# A nanobody against TnpV, substitution by substitution

The target is the TnpV protein of *Enterococcus casseliflavus*.

Target sequence: MKKQSEENMKEKNLSSDLFNDQVLTEYGIMAAEYLQANNPMTFEMKLMQGELMDYLLKKEAWAIEMEIETFKKLKKEVKEPTTINILESEQHNKNLLSQAKEITQEILLNSLPTRPMNLNQDPFST

Starting nanobody, numbered sequentially along the chain: QVQLQESGGGLVQPGGSLRLSCAASGRSISGDKMSWFRQAPGKEREFVAVAIGPNQIQFYADSVQGRFTVSRDDAKNTVYLQMNSLKPEDTAVYYCAINDDSRSSPLFQYWGQGTQVTVSS

Predicted structure:
């Protein structure tokens, strides 16, 4: 196990030194990991061209905006039960936020430049 | 397993309207998340609209809000995208997709092959 140093040095250098005032958060990290796993050539090309971090920051900003707007719509359209206490109200809002995050994650990941969509049909479903 | 087939694309003048259809076969899709995406030449796929859950809560990209409407006909197992007030920037191949929640995956597992929409003056 002692040899995670390459990933640790890469993560430390990229997040702290190159982007001191702009650090990726959950959506940006998620996009990076998914793109690297599912289209490593595009990931490496963007990295070598010095475009990767700017690209991920734009995707993250878009995803954060989408989550906020989705949560607002869910709160407007999903009726809260009329007789609930503070704990039930907090759980209701937590459930709606979780739904907004799930929707945002799905759309974010499906918007990345991965393999052609027609090849995503599932002839070999697990 | 689900097969999706889009139709209804074509050439239309700016300000015109089109209705896209996404016919599903294999099983009922009434419980799935349904989404429309589009992709213009040289651009990445762009989210257009999503319909969520049994209450059909709908969310749209800002660029199409107020102009596009998602609807469903459960008897035909078909989802529609009504596109009004079309603009040249709406030119793209439009894809429908579904997420089968039973797979516990953040991906839309089933996609159609797409239908071309061209808005040209």
């Amino acid at each position: 196990m002692k040899k995670q140093s390459e990933e640790n040095m890469k993560e430390k250098n990229l997040s702290s030194d190159l982007f001191n005032d702009q650090v990726l958060t959950e959506y940006g990290i998620m996009a990076a990991e998914y793109l690297q796993a599912n289209n490593p050539m595009t990931f490496e090309m963007k990295l070598m061209q010095g475009e990767l971090m700017d690209y991920l920051l734009k995707k993250e900003a878009w995803a954060i905006e989408m989550e906020i707007e989705t949560f607002k719509k869910l709160k407007k359209e999903v009726k809260e039960p009329t007789t609930i206490n503070i704990l039930e109200s907090e759980q209701h809002n937590k459930n709606l936020l979780s739904q907004a995050k799930e929707i945002t994650q799905e759309i974010l990941l499906n918007s990345l430049p991965t393999r052609p969509m027609n090849l995503n049909q599932d002839p070999f479903s697990t | 397993q689900v097969q999706l087939q889009e139709s209804g694309g074509g050439l239309v003048q700016p300000g015109g309207s089109l209705r896209l259809s996404c016919a599903a076969s294999g099983r009922s899709i009434s419980g799935d998340k349904m989404s429309w995406f589009r992709q213009a030449p040289g651009k990445e796929r762009e989210f257009v609209a999503v319909a969520i859950g049994p209450n059909q809560i709908q969310f749209y990209a800002d660029s199409v809000q107020g102009r596009f409407t998602v609807s469903r006909d459960d008897a035909k197992n078909t989802v529609y995208l009504q596109m009004n007030s079309l603009k040249p920037e709406d030119t793209a191949v439009y894809y429908c997709a579904i997420n089968d929640d039973s797979r516990s995956s953040p991906l839309f597992q089933y996609w159609g092959q797409g239908t071309q929409v061209t808005v040209s003056s």

All structures and outcomes here are computed rather than measured, with each effect drawn from a comparison of predicted interfaces.

## The middle of CDR3

In the event of a substitution of binder Arg103 to Tyr, affinity for the target is predicted to increase. The arginine has no stable partner, whereas the tyrosine rests against Leu119 in a target loop. A ring plausibly suits this nonpolar side chain better than a flexible, charged group does. The backbone of binder Phe108 also gains a hydrogen bond to target Asn110. This candidate becomes the working design.

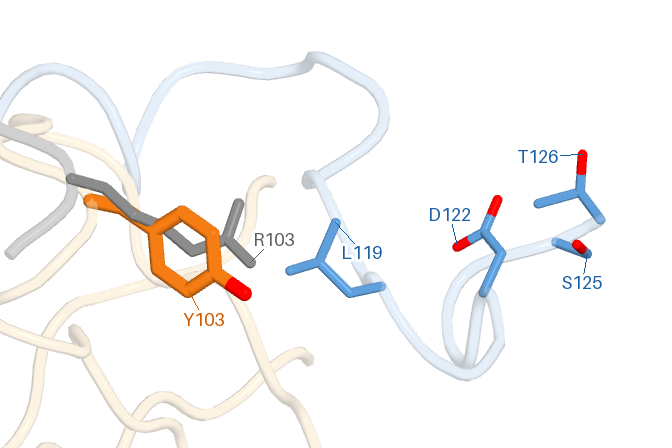
Arg103 to Tyr, with the old side chain in gray, the new one in orange, and target Leu119, Asp122, Ser125 and Thr126 in blue. These views use one predicted model apiece and draw its polar contacts as dashes; only those that persist from model to model count as bonds in the text.

With Pro106 to Tyr, the binder's modelled engagement with the target fades. Proline lies against Gln105, Glu106 and Leu109 of a target helix, and its backbone hydrogen-bonds to target Asn110. Tyrosine keeps none of this, and binder Leu107 and Gln109 lose target Met117. In this setting, proline's rigidity may help seat the loop, and the working design retains it.

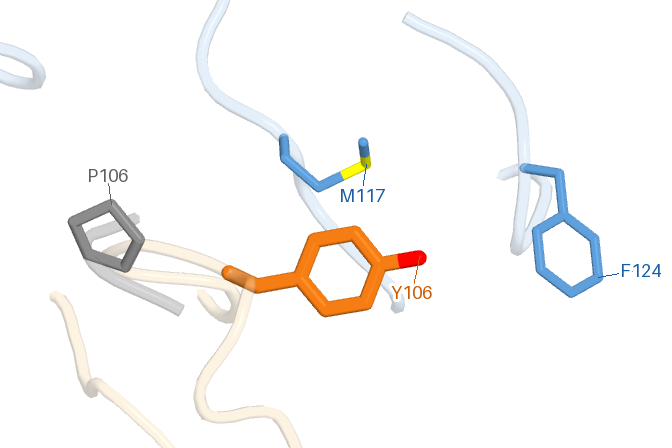
Pro106 to Tyr near target Met117 and Phe124, with the old binder laid onto the new pose.

Consider binder Ser105 to Gln, which is expected to worsen binding. Serine only grazes target Glu106, and the longer glutamine finds no lasting partner. The nanobody shifts, and its framework Arg45 loses target Thr114 and Pro116. A small residue may fit this turn better, though the local contacts explain little. Serine stays.

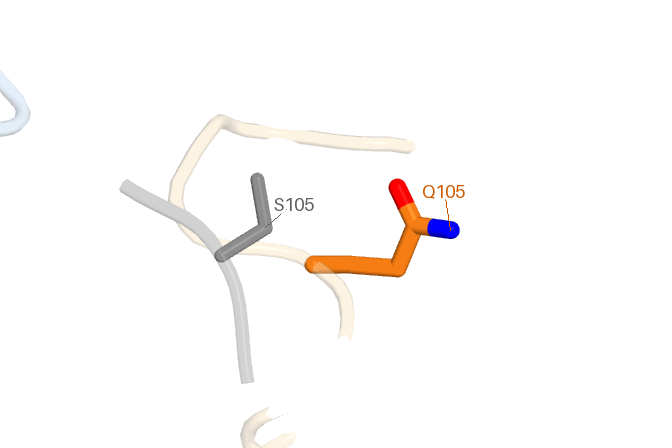
Ser105 to Gln, with no target residue close enough to be drawn.

For binder Tyr103 to Ser, predicted affinity is compromised. The contact with target Leu119 disappears, and a new salt bridge from binder Glu44 to target Lys46 does not make up for the losses. Since neither arginine nor serine holds the leucine, tyrosine's broad ring is probably what matters, and it remains in the working design.

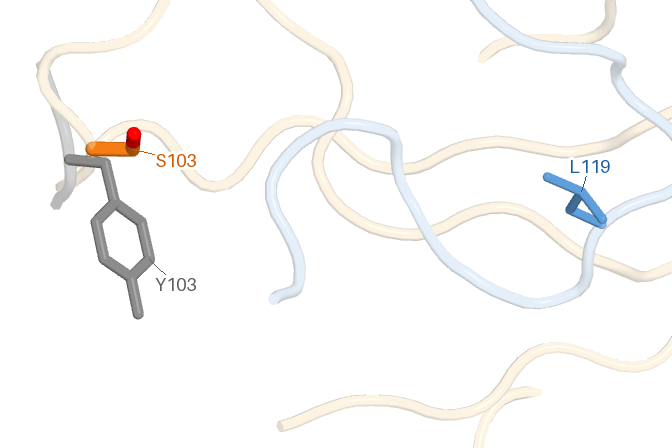
Tyr103 to Ser beside target Leu119.

## CDR2 and the neighbouring loops

When binder Phe59 to Tyr is combined with Tyr110 to Phe, predicted affinity falls sharply. Phe59, in CDR2, sits among target Thr70, Lys73, Leu74 and Ile103. In the shifted complex, tyrosine leaves target Leu74 and reaches Met66 and Ile107. In CDR3, Phe110 loses the hold that Tyr110 has on target Leu119 and Asn120. One ring gains a hydroxyl and the other loses one, and either change could be responsible. Neither is kept.

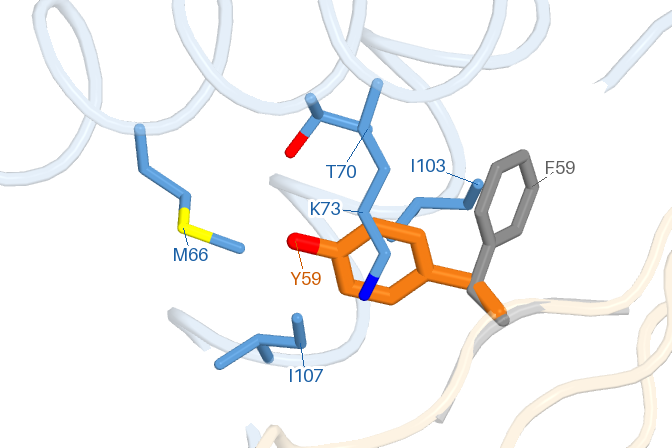
Phe59 to Tyr among target Met66, Thr70, Lys73, Ile103 and Ile107, with the old binder laid onto the new pose.

The candidate carrying Phe59 to Trp and Tyr110 to Asp is expected to engage the target far more weakly. The binder moves, and tryptophan meets target Glu69 and Lys73 but gives up the nonpolar Leu74 and Ile103, perhaps because it is too bulky. Aspartate offers no ring to target Leu119 and Asn120 and loses both. Again the damage cannot be apportioned, and the pair is dropped.

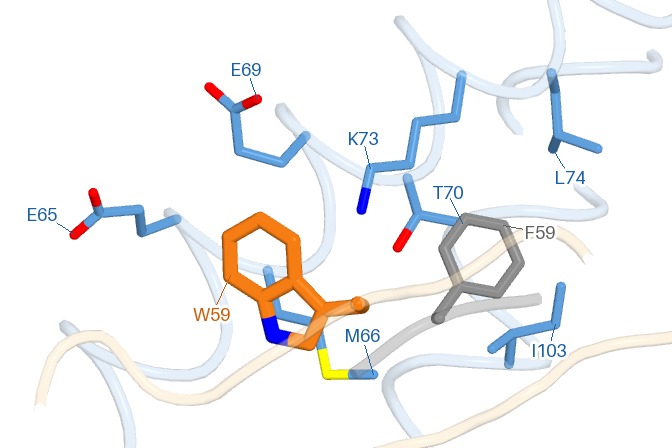
Phe59 to Trp with target Glu65, Met66, Glu69, Thr70, Lys73, Leu74 and Ile103.

Consider binder Ser28 to Thr together with Pro106 to Ser, which worsens computed binding. Position 28, in CDR1, has no persistent contact in either form. Ser106 loses proline's contacts with target Gln105, Glu106, Leu109 and Asn110, much as tyrosine does in the same background. That resemblance points to position 106 without isolating it. The working design is unchanged.

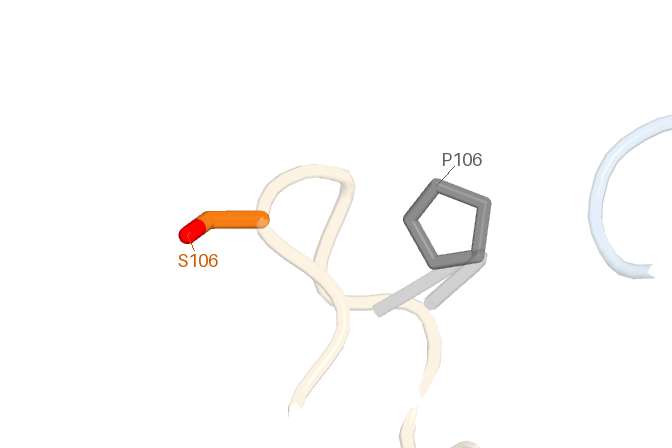
Pro106 to Ser, with the old binder laid onto the new pose and no target residue near enough to draw.

For binder Met34 to Ser plus Gln58 to Ala, predicted affinity is improved. Position 34, in CDR1, holds no target residue before or after. Position 58 hydrogen-bonds to target Lys73 through its backbone, which alanine does too, so the contacts do not explain the gain. Both substitutions join Tyr103 in the working design.

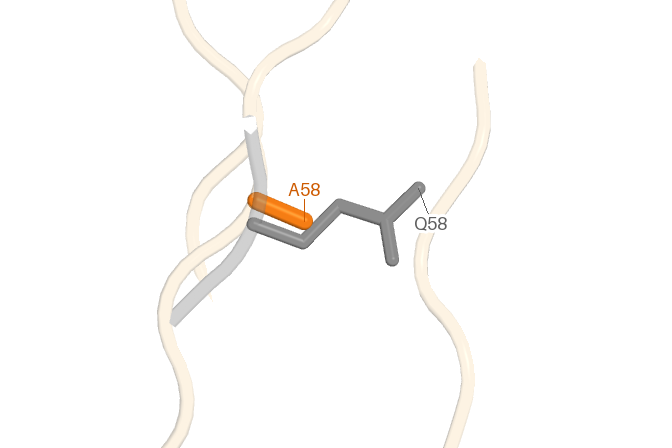
Gln58 to Ala, with no target residue within drawing distance.

In the event of binder Ala58 to Pro, affinity is expected to stay about where it is. The backbone hydrogen bond to target Lys73 survives, and the proline ring now leans on that lysine to no evident benefit. A main-chain bond can tolerate quite different side chains. Alanine stays.

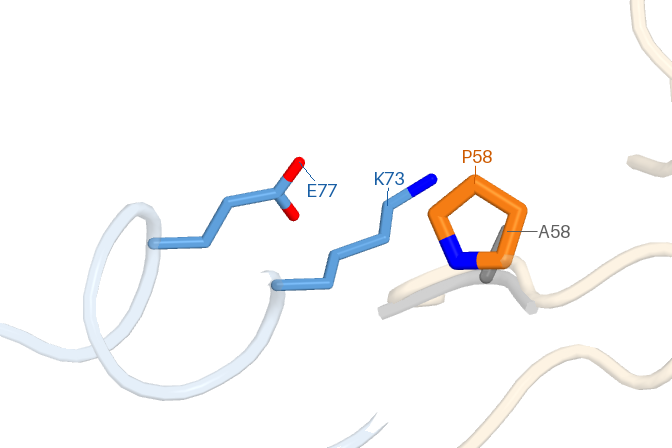
Ala58 to Pro beside target Lys73 and Glu77.

## Around the target's Met117 and Leu119

With binder Leu107 to Thr and Phe108 to Tyr, modelled engagement fades severely. In the working design, Leu107 nestles against target Tyr34 and Met117, while Phe108 covers target Glu106, Ile107 and Asn110. The candidate cannot be placed reliably, so its contacts are unknown. Making both nonpolar side chains more polar is a plausible cause, and neither substitution is adopted.

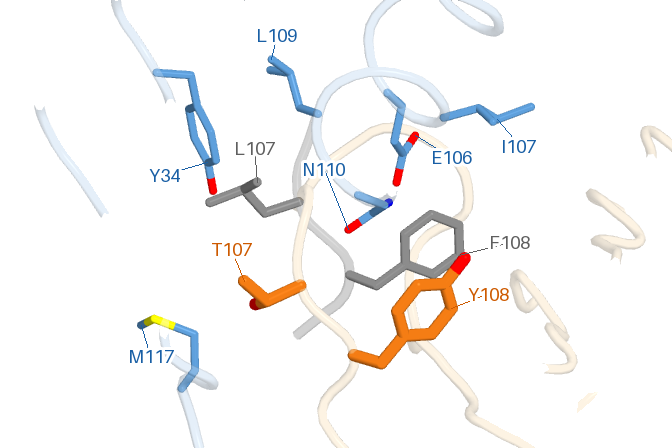
Leu107 to Thr and Phe108 to Tyr with target Tyr34, Glu106, Ile107, Leu109, Asn110 and Met117.

Consider binder Tyr110 to Ser, which is predicted to weaken binding. Serine fails to hold target Leu119 and Asn120, and binder Tyr103 loses that leucine as well. The two tyrosines may support each other against this loop. Phenylalanine and aspartate at 110 also lose these partners in their paired candidates, so a ring alone may not suffice. Tyr110 is retained.

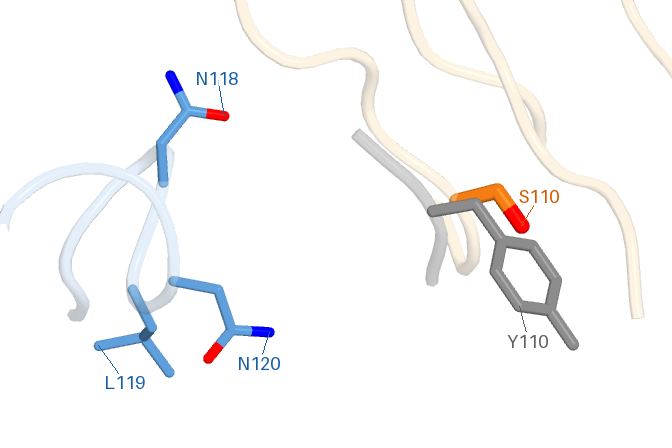
Tyr110 to Ser beside target Asn118, Leu119 and Asn120.

For binder Phe108 to Thr with Gln109 to Tyr, computed affinity is heavily compromised. Position 108 leaves the target helix for Leu119 and forfeits its backbone bond to target Asn110. Position 109 trades packing against target Met117 and Leu119 for Glu106 and Asn110, hydrogen-bonding to the glutamate while keeping its backbone bond with Leu119. An aromatic ring one place along apparently cannot stand in for the original arrangement, and the candidate is set aside.

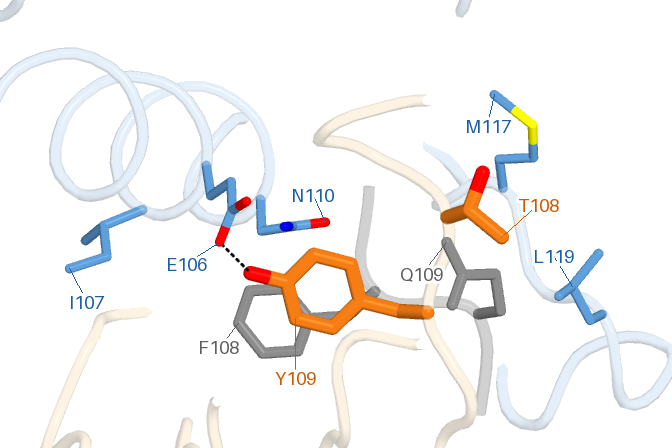
Phe108 to Thr and Gln109 to Tyr with target Glu106, Ile107, Asn110, Met117 and Leu119.

When binder Ala58 to Pro accompanies Tyr103 to Gly, affinity is predicted to decrease. Proline again touches target Lys73 and keeps the backbone bond, while glycine loses target Leu119 and the nanobody repositions. Because Ala58 to Pro is about neutral alone, removing the ring is the likelier cause, in line with serine at 103. Neither change carries forward.

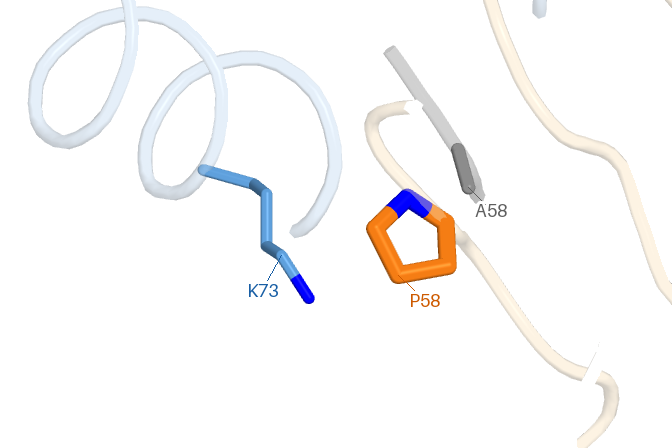
Ala58 to Pro next to target Lys73.

## Around the target's Glu106

With binder Asn99 to Lys and Pro106 to Tyr, predicted engagement intensifies. Asparagine merely brushes target Glu106, whereas the longer, positive lysine lies against it and forms a salt bridge. Tyr106 keeps proline's partners and adds packing against target Lys3, a hydrogen bond to target Gln105 and a backbone bond to target Glu6. The gain comes although binder Asp101 now sits near the like charge of target Glu106.

Recall that Pro106 to Tyr alone does worse in an earlier background. Lys99 may steady the loop so that tyrosine can settle, but Ser34 and Ala58 are also present now, and lysine is not tested alone. Both substitutions enter the working design.

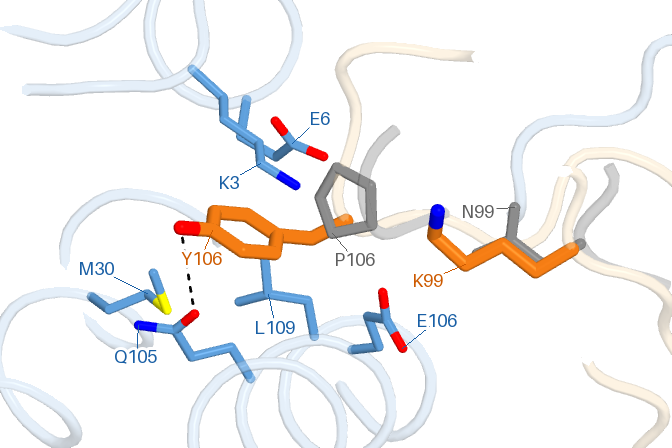
Asn99 to Lys and Pro106 to Tyr with target Lys3, Glu6, Met30, Gln105, Glu106 and Leu109.

Consider binder Tyr106 to Leu, which leaves modelled binding about the same. Leucine keeps the packing against target Gln105, Glu106 and Leu109 and the backbone bond to target Asn110. It gives up target Lys3 and Glu6 and the hydrogen bond to Gln105, suggesting that these matter less than covering the helix. The working design keeps tyrosine.

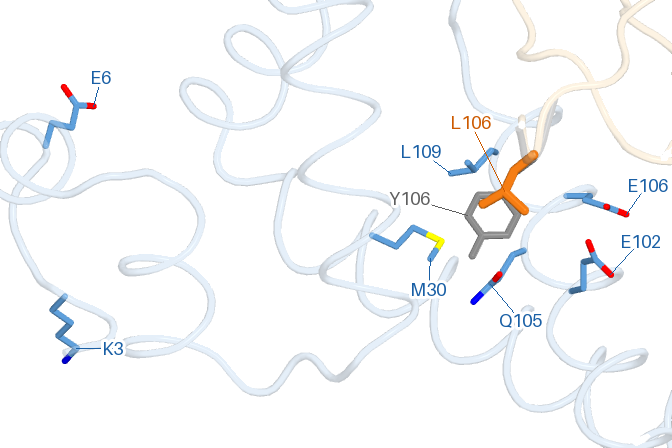
Tyr106 to Leu with target Lys3, Glu6, Met30, Glu102, Gln105, Glu106 and Leu109.

For binder Lys99 to Ser with Tyr110 to Ser, expected affinity is greatly compromised. Ser99 replaces the salt bridge to target Glu106 with a hydrogen bond, Ser110 loses what is by now a faint contact with target Leu119 and Asn120, and the binder shifts. The drop is larger than for Tyr110 to Ser alone, hinting that the charge matters, although the backgrounds differ. The pair is not kept.

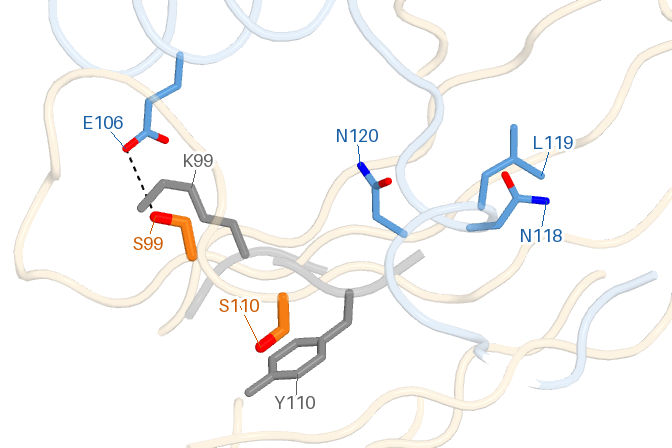
Lys99 to Ser and Tyr110 to Ser with target Glu106, Asn118, Leu119 and Asn120.

## The whole interface

The best design carries Met34 to Ser, Gln58 to Ala, Asn99 to Lys, Arg103 to Tyr and Pro106 to Tyr. It is predicted to bind far better than the starting nanobody, with a confidently modelled interface.

Final sequence: QVQLQESGGGLVQPGGSLRLSCAASGRSISGDKSSWFRQAPGKEREFVAVAIGPNQIAFYADSVQGRFTVSRDDAKNTVYLQMNSLKPEDTAVYYCAIKDDSYSSYLFQYWGQGTQVTVSS

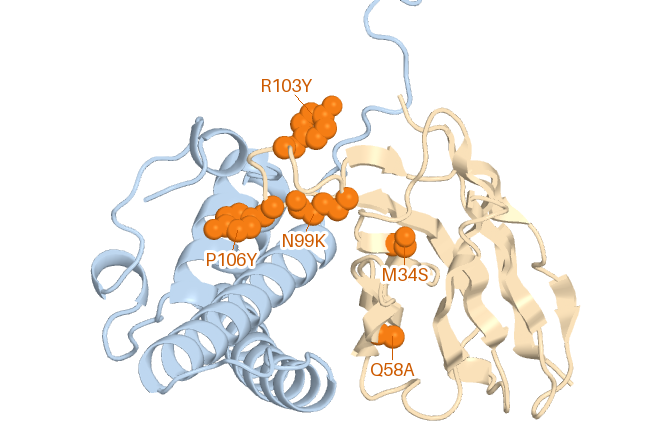
The final complex, with the target in pale blue, the binder in pale orange and the side chains that differ from the start as orange spheres.

The predictions favor a binder that covers the target helix from Glu102 to Asn110. Binder Lys33 and Lys99 supply positive charge opposite target Glu106, and binder Phe108 lies against target Ile107 and Asn110. Binder position 106 needs a residue that stays seated on the helix: proline in the earlier background, or tyrosine or leucine in the later one with Lys99. Toward the target's Met117 and Leu119, the favored binder residues are Tyr103, Leu107, Gln109 and Tyr110, although the last ends up making only light contact.

In CDR2, the predictions favor Phe59 against target Leu74 and Ile103, while position 58 binds through its backbone and accepts alanine or proline. Framework Phe37, Glu44, Arg45, Phe47 and Trp111 also meet the target, but their preferences are untested.

The predictions argue against small residues at binder positions 103 and 110, and against glutamine at 105. On the evidence of paired substitutions only, they also discourage serine at 99 or 106, more polar residues at 107 and 108, and larger or more polar rings at 59.